Client: How does a nanobody grip a site where oily side chains lie among charged ones? The target is an isochorismatase-like domain-containing protein from Actinomycetes.

Target: MNPSTTALVNVHWQRDIVTREGAFGPFFADEVEGRDAVKHAAQALATAREQGALVVYARAAFRPGYPDLVQNCALYEQVAATQCLQEGSEGAEIIPELAPRTGEPVITHARISAFQGTELDLILRARGITHVLVTGVATNVTVEGTARDAVGLGYRTVLVADACAAADERAHDATLATFGLLGSTLNSTDLADAFTTEEIAE

Starting nanobody: DVQLVESGGGLVQPGGSLRLSCAASESLFDVYTMAWYRQGPGEQRELVAVINTRGRIHYADSVKGRFTISRDNAKNMVYLLMSNLRPEDTAVYYCNRAFQRPWGQGTQVTVSS

This is the structural model for those sequences.
């Protein structure tokens, strides 16, 4: 992979989603901790920054009063019930362990995929991106949705498997298995080598 | 495709106990995080307790120390043992595979003197 045409898209590393104190913590925090997913995401982030890859964040947030929330599924009903992920709230913030730097785009979205209704594809095209690496939560929801959209838009898509978590191990593994067909997977520790490997036919 | 049936509700005095049961129609129960929710009159459905596939448990603050969630994967059952019940625990109780539709009929718990 050429770092100059690669983006690391970090999905939903937000207090409400990945911490025990957050509204979705009951479903995700144990798996995030058990996989050491934050540490692995930090490792992928450090490698991407060091190699000059584009770093992008995607976070879910809704305006006060939730005019941009559509309660068409159980996930969004839960957002409404807990009144979480409100724009400007602490719960919507990215956790300090993975904090964005100045100049790293932070995409706010109100749907499943980080591409839906956002400037993500515009940013990636403007930077000549050909490869999209994805970290985040949940593996089988926003990570998968974003990764499937990336494939459909013509990007070569890679899941950073040890930097992703779902509510259940089998749900996580099913997404990884799917990306044997739609893209590839790697672990955070292999990313530096993946950047130094020459891709003759790419 | 998994059908979930809640049972064990009823009328109970404050300080009383009830055991709720959730039966699944399929043997794939062990692949899902399971949860109990409740909905009081005119209120939104709220999370009560979660048990994941590794047996890790979370309780809402309002029920900590009074309620116990457990699962028996061999029998496709999830339980909620409720003790020291209060009038504010009055609700329809639902079990669910974390966020999935459809919701079952639930089981009514009424705590009143």
């Amino acid at each position: 992979m050429n770092p100059s045409t690669t983006a690391l898209v970090n999905v939903h590393w937000q207090r409400d989603i990945v911490t025990r104190e957050g509204a979705f913590g009951p479903f995700f925090a144990d798996e995030v901790e058990g996989r050491d997913a934050v540490k692995h995401a930090a490792q992928a982030l450090a490698t991407a920054r060091e190699q000059g890859a584009l770093v992008v964040y995607a976070r879910a947030a809704f305006r006060p009063g939730y005019p941009d929330l559509v309660q068409n599924c159980a996930l969004y009903e839960q957002v409404a019930a807990t009144q979480c992920l409100q724009e400007g709230s602490e719960g919507a913030e990215i956790i300090p362990e993975l904090a964005p730097r100045t100049g790293e785009p932070v995409i706010t979205h109100a749907r499943i995929s980080a591409f839906q209704g956002t400037e993500l594809d515009l940013i990636l095209r403007a930077r000549g991106i050909t490869h999209v690496l994805v970290t985040g939560v949940a593996t089988n929801v926003t990570v998968e949705g974003t990764a499937r959209d990336a494939v459909g838009l013509g990007y070569r898509t890679v899941l950073v498997a040890d930097a992703c978590a779902a509510a259940d191990e089998r749900a996580h593994d099913a997404t990884l298995a799917t990306f044997g067909l739609l893209g590839s997977t790697l672990n955070s520790t292999d990313l530096a080598d993946a950047f130094t490997t020459e891709e003759i036919a790419e | 495709d998994v059908q979930l049936v809640e049972s064990g509700g009823g009328l109970v005095q404050p300080g009383g106990s009830l055991r709720l049961s959730c039966a699944a129609s399929e043997s794939l129960f062990d692949v899902y995080t399971m949860a109990w929710y409740r909905q009081g009159p005119g209120e939104q459905r709220e999370l009560v307790a979660v048990i994941n596939t590794r047996g890790r448990i979370h309780y809402a603050d309002s029920v900590k120390g009074r309620f116990t969630i457990s699962r028996d994967n061999a029998k496709n059952m999830v339980y909620l043992l409720m003790s020291n019940l209060r009038p504010e625990d009055t609700a329809v109780y639902y079990c669910n595979r974390a966020f999935q539709r459809p919701w079952g009929q639930g089981t009514q718990v009424t705590v009143s003197s």

Consultant: It has to cover the nonpolar surface without stranding the charges. The target offers F24, P26 and F27, bordered by D30, E31, E77, D168 and the basic R20 and R170. Structures here are computed, and each effect rests on a predicted interface score, not a measurement. Numbering runs sequentially along each chain. Each step is compared with the template, the best design so far.

Client: The first step is F99V. The binder's F99, in CDR3, lies against target F24, F27, A74 and Q78.

Consultant: It comes out behind in the prediction, with no reliable binding arrangement. Valine is probably too short to span that patch.

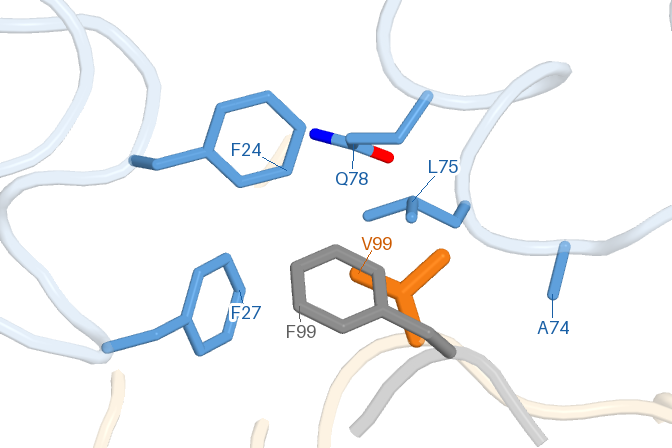
F99V beside target F24, F27 and Q78, with the old side chain gray, the new one orange and target residues blue. Dashes in these pictures mark polar contacts in a single prediction; the discussion ignores those that don't recur across predictions.

Client: What about F99W, a larger ring for the same patch?

Consultant: Also inferior by the score, and its placement is uncertain. The indole may be too bulky, which suggests that shape matters as well as oiliness.

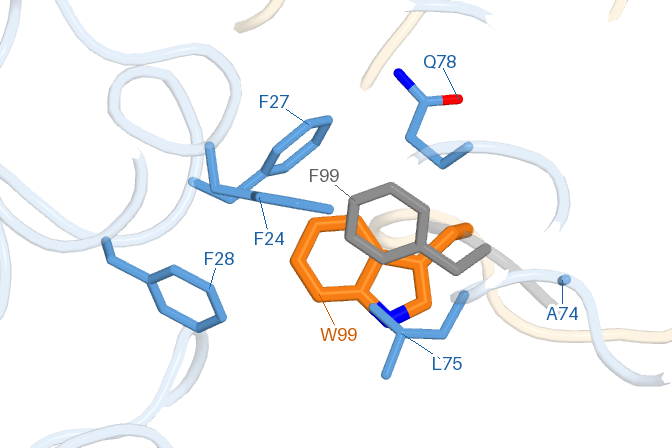
F99W with target F24, F27, F28 and L75.

Client: Next is T33E/R54Q. In CDR1, T33 hydrogen-bonds to target D168; in CDR2, R54 forms salt bridges with target E31 and E169.

Consultant: The pair falls far behind and finds no dependable pose. Adding an acid and removing a base both seem ill suited to these carboxylates, though their effects can't be separated.

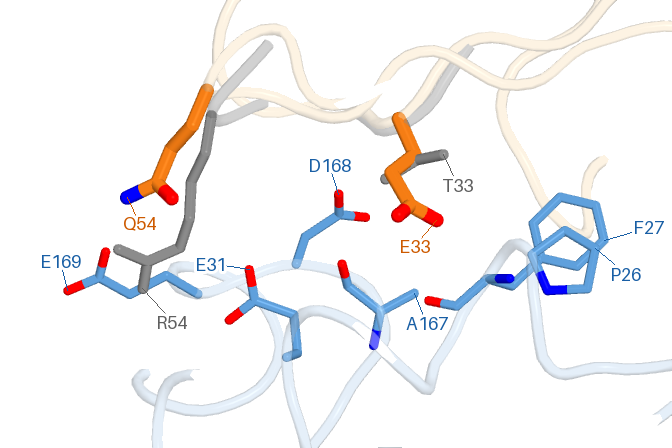
T33E/R54Q laid onto the earlier pose, near target E31, D168 and E169.

Client: And R56T? This CDR2 arginine pairs with target D30 but sits near the like-charged R20.

Consultant: The score is about level, so the template stays. T56 hydrogen-bonds to D30, as binder N52 now does too. Those bonds and relief from repulsion may offset the lost salt bridge.

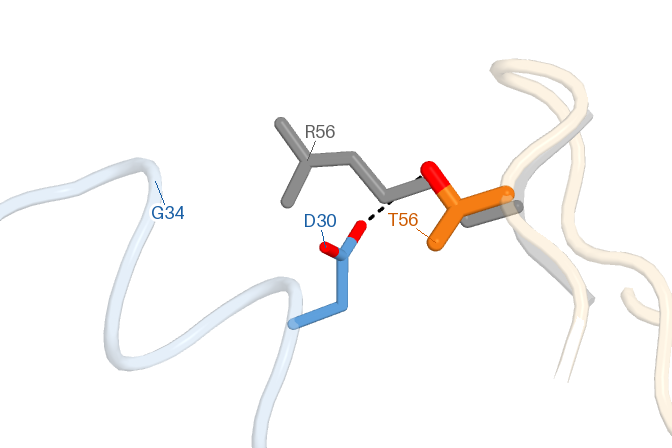
R56T with target D30 and G34.

Client: How does Y32P/F99Y fare? Y32 in CDR1 only grazes target D168, and F99 covers the aromatic patch.

Consultant: It is inferior by the score, without a trustworthy pose. Proline could distort the loop, or the added hydroxyl could be awkward to bury.

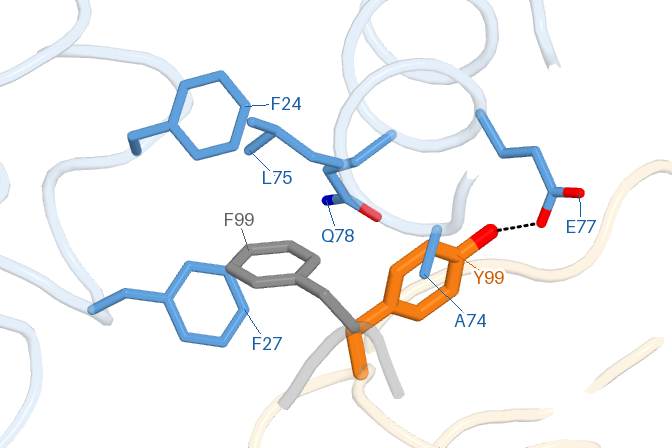
F99Y with target F24, F27, E77 and Q78.

Client: Then R54N/F99Y, changing the partner of target E31 along with that ring?

Consultant: Far behind in the prediction, and the binder has no clear placement. Asparagine lacks arginine's reach and charge, which may compound any cost of the tyrosine.

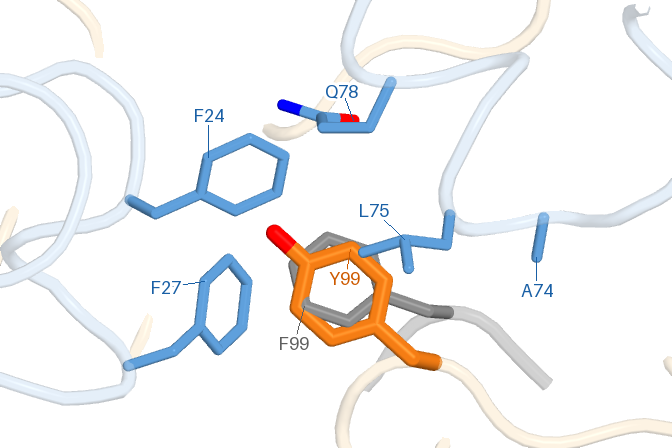
F99Y among target F24, F27, A74 and L75.

Client: Now L28E/V31F/N52T/H58Y. In CDR1, L28 has no lasting contact and V31 rests on target R170. In CDR2, N52 brushes target D30 and E31, and H58 lies on P26.

Consultant: This comes out ahead and becomes the template. Binder E28 forms a salt bridge with R170, and binder F31 lies against that arginine. T52 hydrogen-bonds to D30, and Y58 covers P26. R54 adds contact with D30 and G34 but loses its bridge to E169. Rings suit both arginine and proline faces, yet no single edit can take the credit.

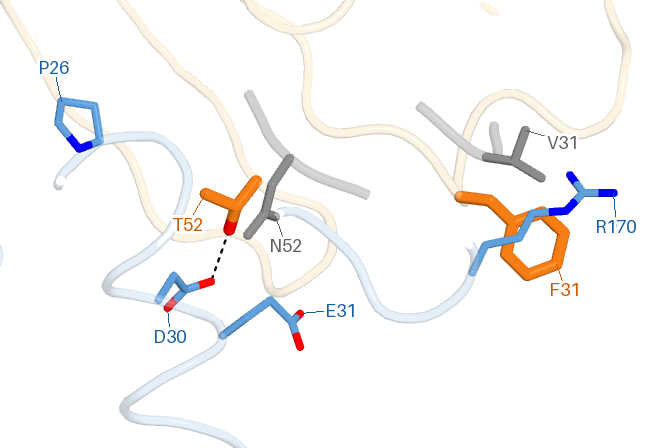
V31F and N52T with target P26, D30, E31 and R170.

Client: What of Y32T/V50I/R54K/F99N? Here Y32 hydrogen-bonds to target R170, V50 in CDR2 touches P26 and F27, R54 pairs with E31, and F99's patch includes L75.

Consultant: It is greatly inferior by the score, with no convincing pose. A polar amide on the oily patch is one plausible cause among several.

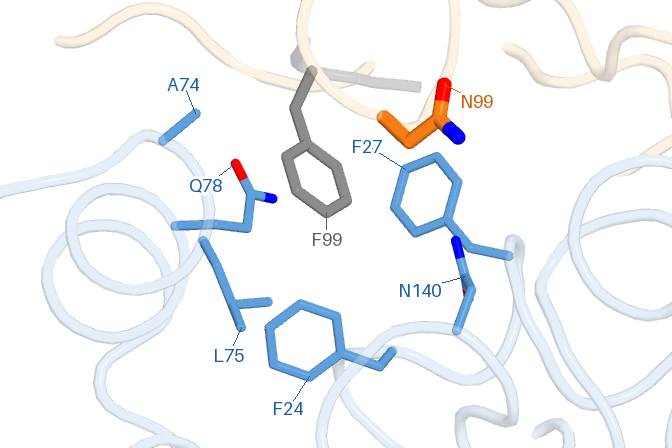
F99N laid onto the earlier pose, beside target F24, F27 and L75.

Client: And V50I alone, over target P26 and F27?

Consultant: That lands behind the template. Isoleucine keeps both contacts, while F99 trades target A74 for F28 and binder R101 picks up A74. The extra carbon may nudge a snug interface out of place.

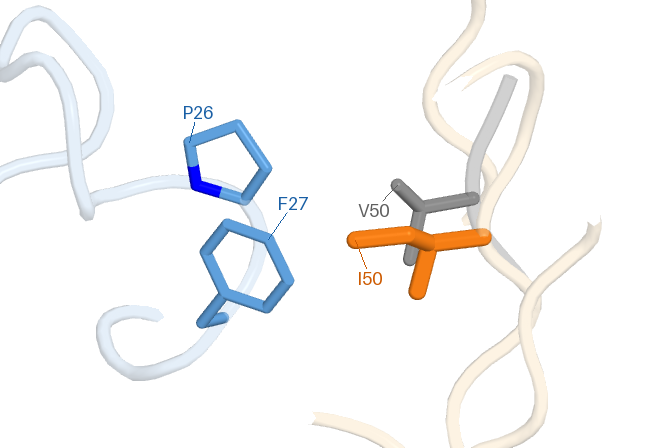
V50I against target P26 and F27.

Client: Consider F31L/R54L/F99K/R101K. The old residues meet, in order, target R170, E31, the aromatic patch and, through a salt bridge from CDR3, E77.

Consultant: The prediction puts it far behind and gives no firm pose. It removes a charge beside an acid and puts one on nonpolar surface, both probably costly.

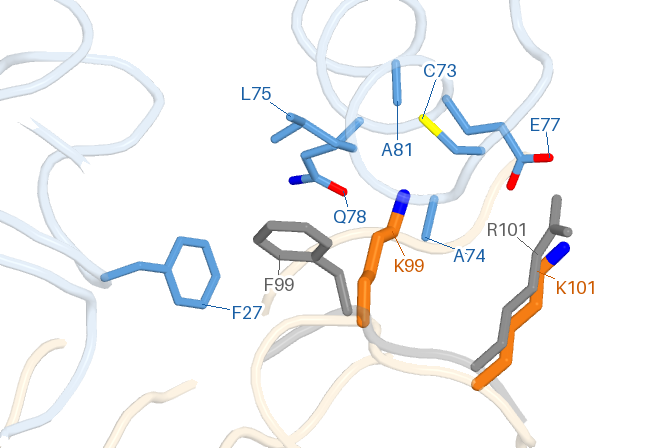
F99K and R101K laid onto the earlier pose, near target F27, L75 and E77.

Client: E28I/R54Q/F99K/R101K repeats those lysines and replaces the salt-bridge partners of target R170 and E31.

Consultant: Again it is much inferior by the score, its position unresolved. Losing ion pairs along with the ring could explain that, but the shares are unknown.

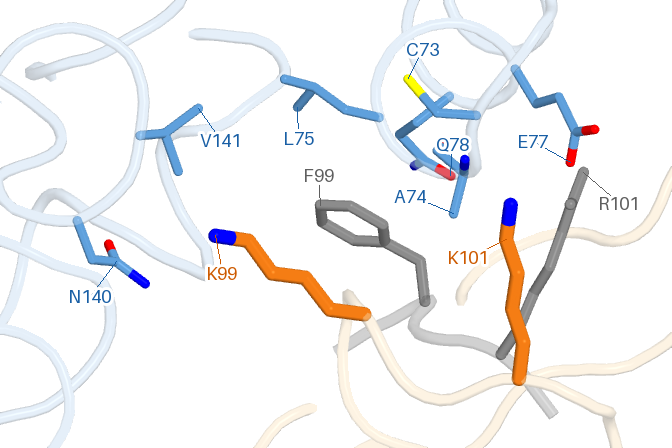
F99K and R101K laid onto the earlier pose, near target A74, L75 and E77.

Client: What does R101H do by itself, given the arginine's salt bridge to target E77?

Consultant: It is superior by the score and is carried forward. H101 hydrogen-bonds to E77 and rests against A74. A compact polar ring seems able to serve both the acid and its nonpolar neighbour.

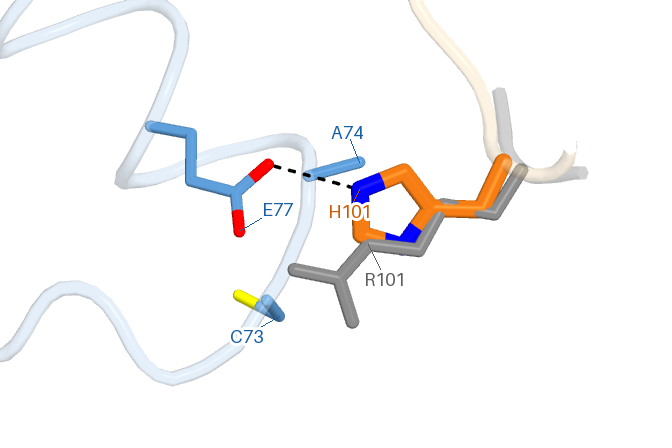
R101H with target C73, A74 and E77.

Client: Next comes Y32L/R54D/Y58D/F99A. Y32 skims target D168, R54 pairs with E31, Y58 covers P26, and F99 sits on its patch.

Consultant: It trails far behind, and no pose is credible. Two new acids approach an acidic helix while three rings vanish, so repulsion and lost packing are both likely.

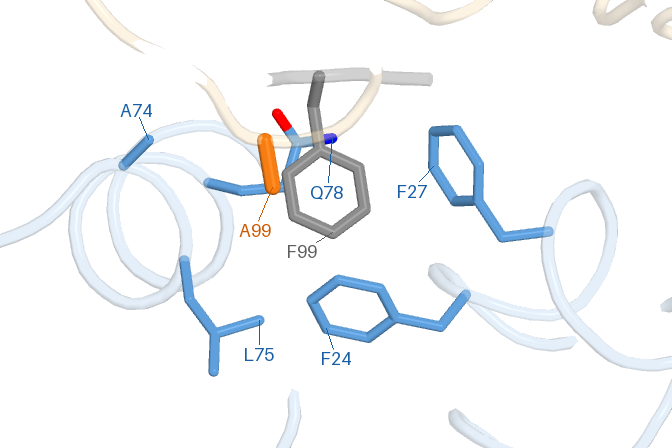
F99A with target F24, F27, L75 and Q78.

Client: How about E28I/A35Q/Y58F/F99Y? Binder E28 pairs with target R170, binder A35 hardly reaches F27, Y58 lies on P26, and F99 spans F24 to Q78.

Consultant: It is far inferior by the score. I28 makes no stable contact, binder Q35 meets F27, and the phenylalanine at 58 keeps P26. Y99 touches only target F27 and F28, and R54 stops packing against E31. Crowding around F27 may displace the ring.

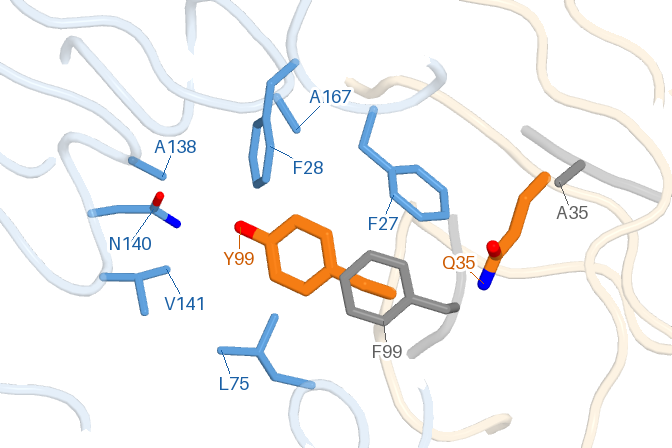
F99Y and A35Q near target F27, F28 and L75.

Client: And F99L/H101N? Both old residues touch target A74, with F99 on the patch and H101 bonded to E77.

Consultant: The pair comes out behind. L99 retains most of the patch and adds target F28, but loses A74; N101 holds nothing consistently. Framework Y37 and Q44 gain target F27 and A81 respectively, while V50 loses F27. The missing histidine contacts may contribute.

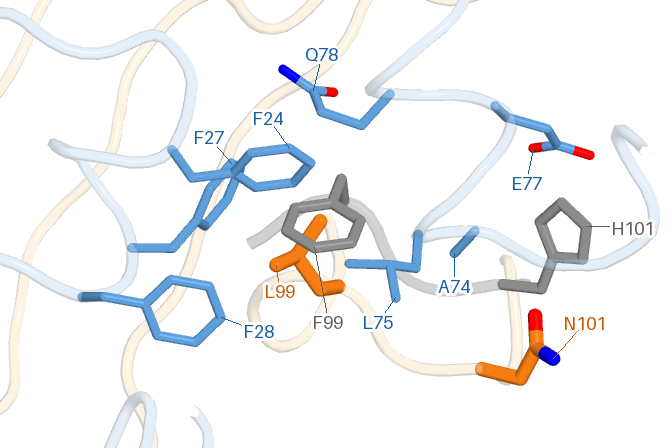
F99L/H101N with target F24, F27, A74 and E77.

Client: Y58K/F99G replaces the rings on target P26 and the aromatic patch.

Consultant: That drops far behind in the prediction, with no settled pose. Glycine has no side chain to pack, and lysine is presumably a poor cover for proline.

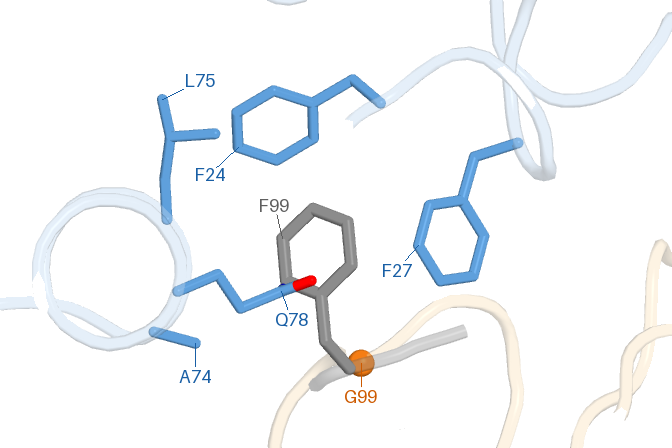
F99G with target F24, F27, A74 and L75.

Client: What happens with F29L/R56Y? F29 in CDR1 has no regular target contact. R56 touches target R20 and D30, sharing the first one's charge and pairing with the second.

Consultant: This is superior by the score and becomes the template. Y56 lies against both R20 and D30, L29 stays off the interface, and binder E28 loses its bridge to R170. Packing without repulsion may help, since threonine at 56 only breaks even on the starting design, but F29L could act indirectly.

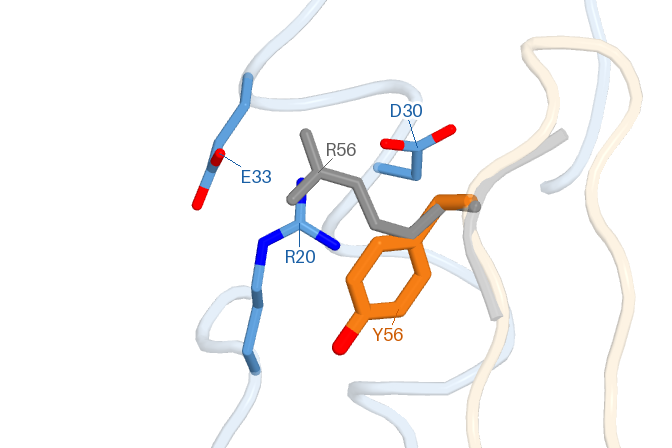
R56Y with target R20, D30 and E33.

Client: And F99L/H101N on this template, where F99 still covers the patch and H101 meets target A74 and E77?

Consultant: It comes out about even, and the template stays. L99 contacts target F24, F27, F28 and Q78, while N101 just brushes C73 and A74. Binder E28 regains R170 and T33 makes a backbone hydrogen bond to D168, perhaps compensating. The pair's effect appears to depend on its surroundings.

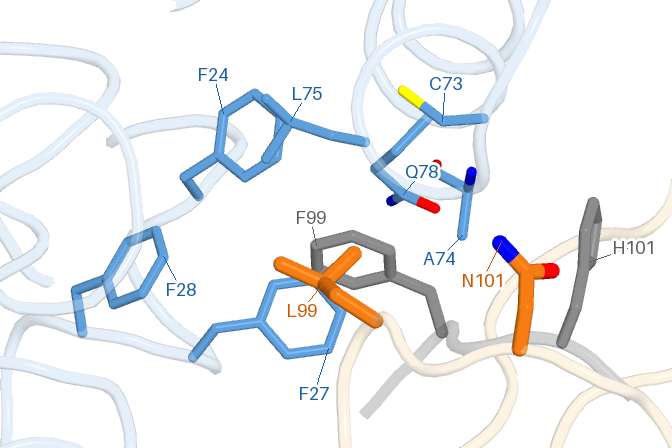
F99L/H101N with target F24, F27, F28 and C73.

Client: Which design is best overall?

Consultant: The one carrying L28E/F29L/V31F/N52T/R56Y/H58Y/R101H. It comes out far ahead of the start, with a confidently predicted interface.

Final nanobody: DVQLVESGGGLVQPGGSLRLSCAASESELDFYTMAWYRQGPGEQRELVAVITTRGYIYYADSVKGRFTISRDNAKNMVYLLMSNLRPEDTAVYYCNRAFQHPWGQGTQVTVSS

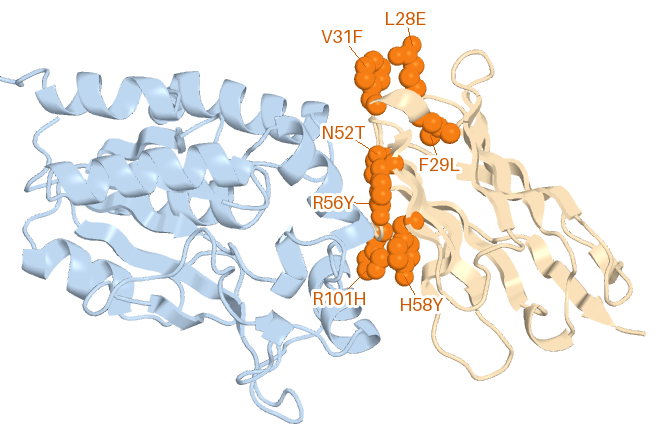
The final complex, with the target pale blue, the binder pale orange and side chains that differ from the start as orange spheres.

Client: So what does this target want from a binder?

Consultant: The predictions favor a closely fitted nonpolar core. Binder F99 spans target F24, F27, A74, L75 and Q78, while L47, V50, Y58 and A98 cover the P26–F27 surface.

At the rim, they favor histidine at 101 for target A74 and E77, and arginine at 54 for target E31. Every variant lacking R54 falls far behind, though always with other edits. The best design also sets T52 against target D30, Y56 over R20 and D30, and binder F31 and Y32 against R170, with T33 bonded to the backbone of A167. Those contributions are not isolated.

The predictions disfavor extra bulk at 50 and small, polar, charged or oversized residues at 99, where even leucine at best ties, in a paired edit. New acids facing the target's carboxylates also look unfavorable, although they appear only in combinations.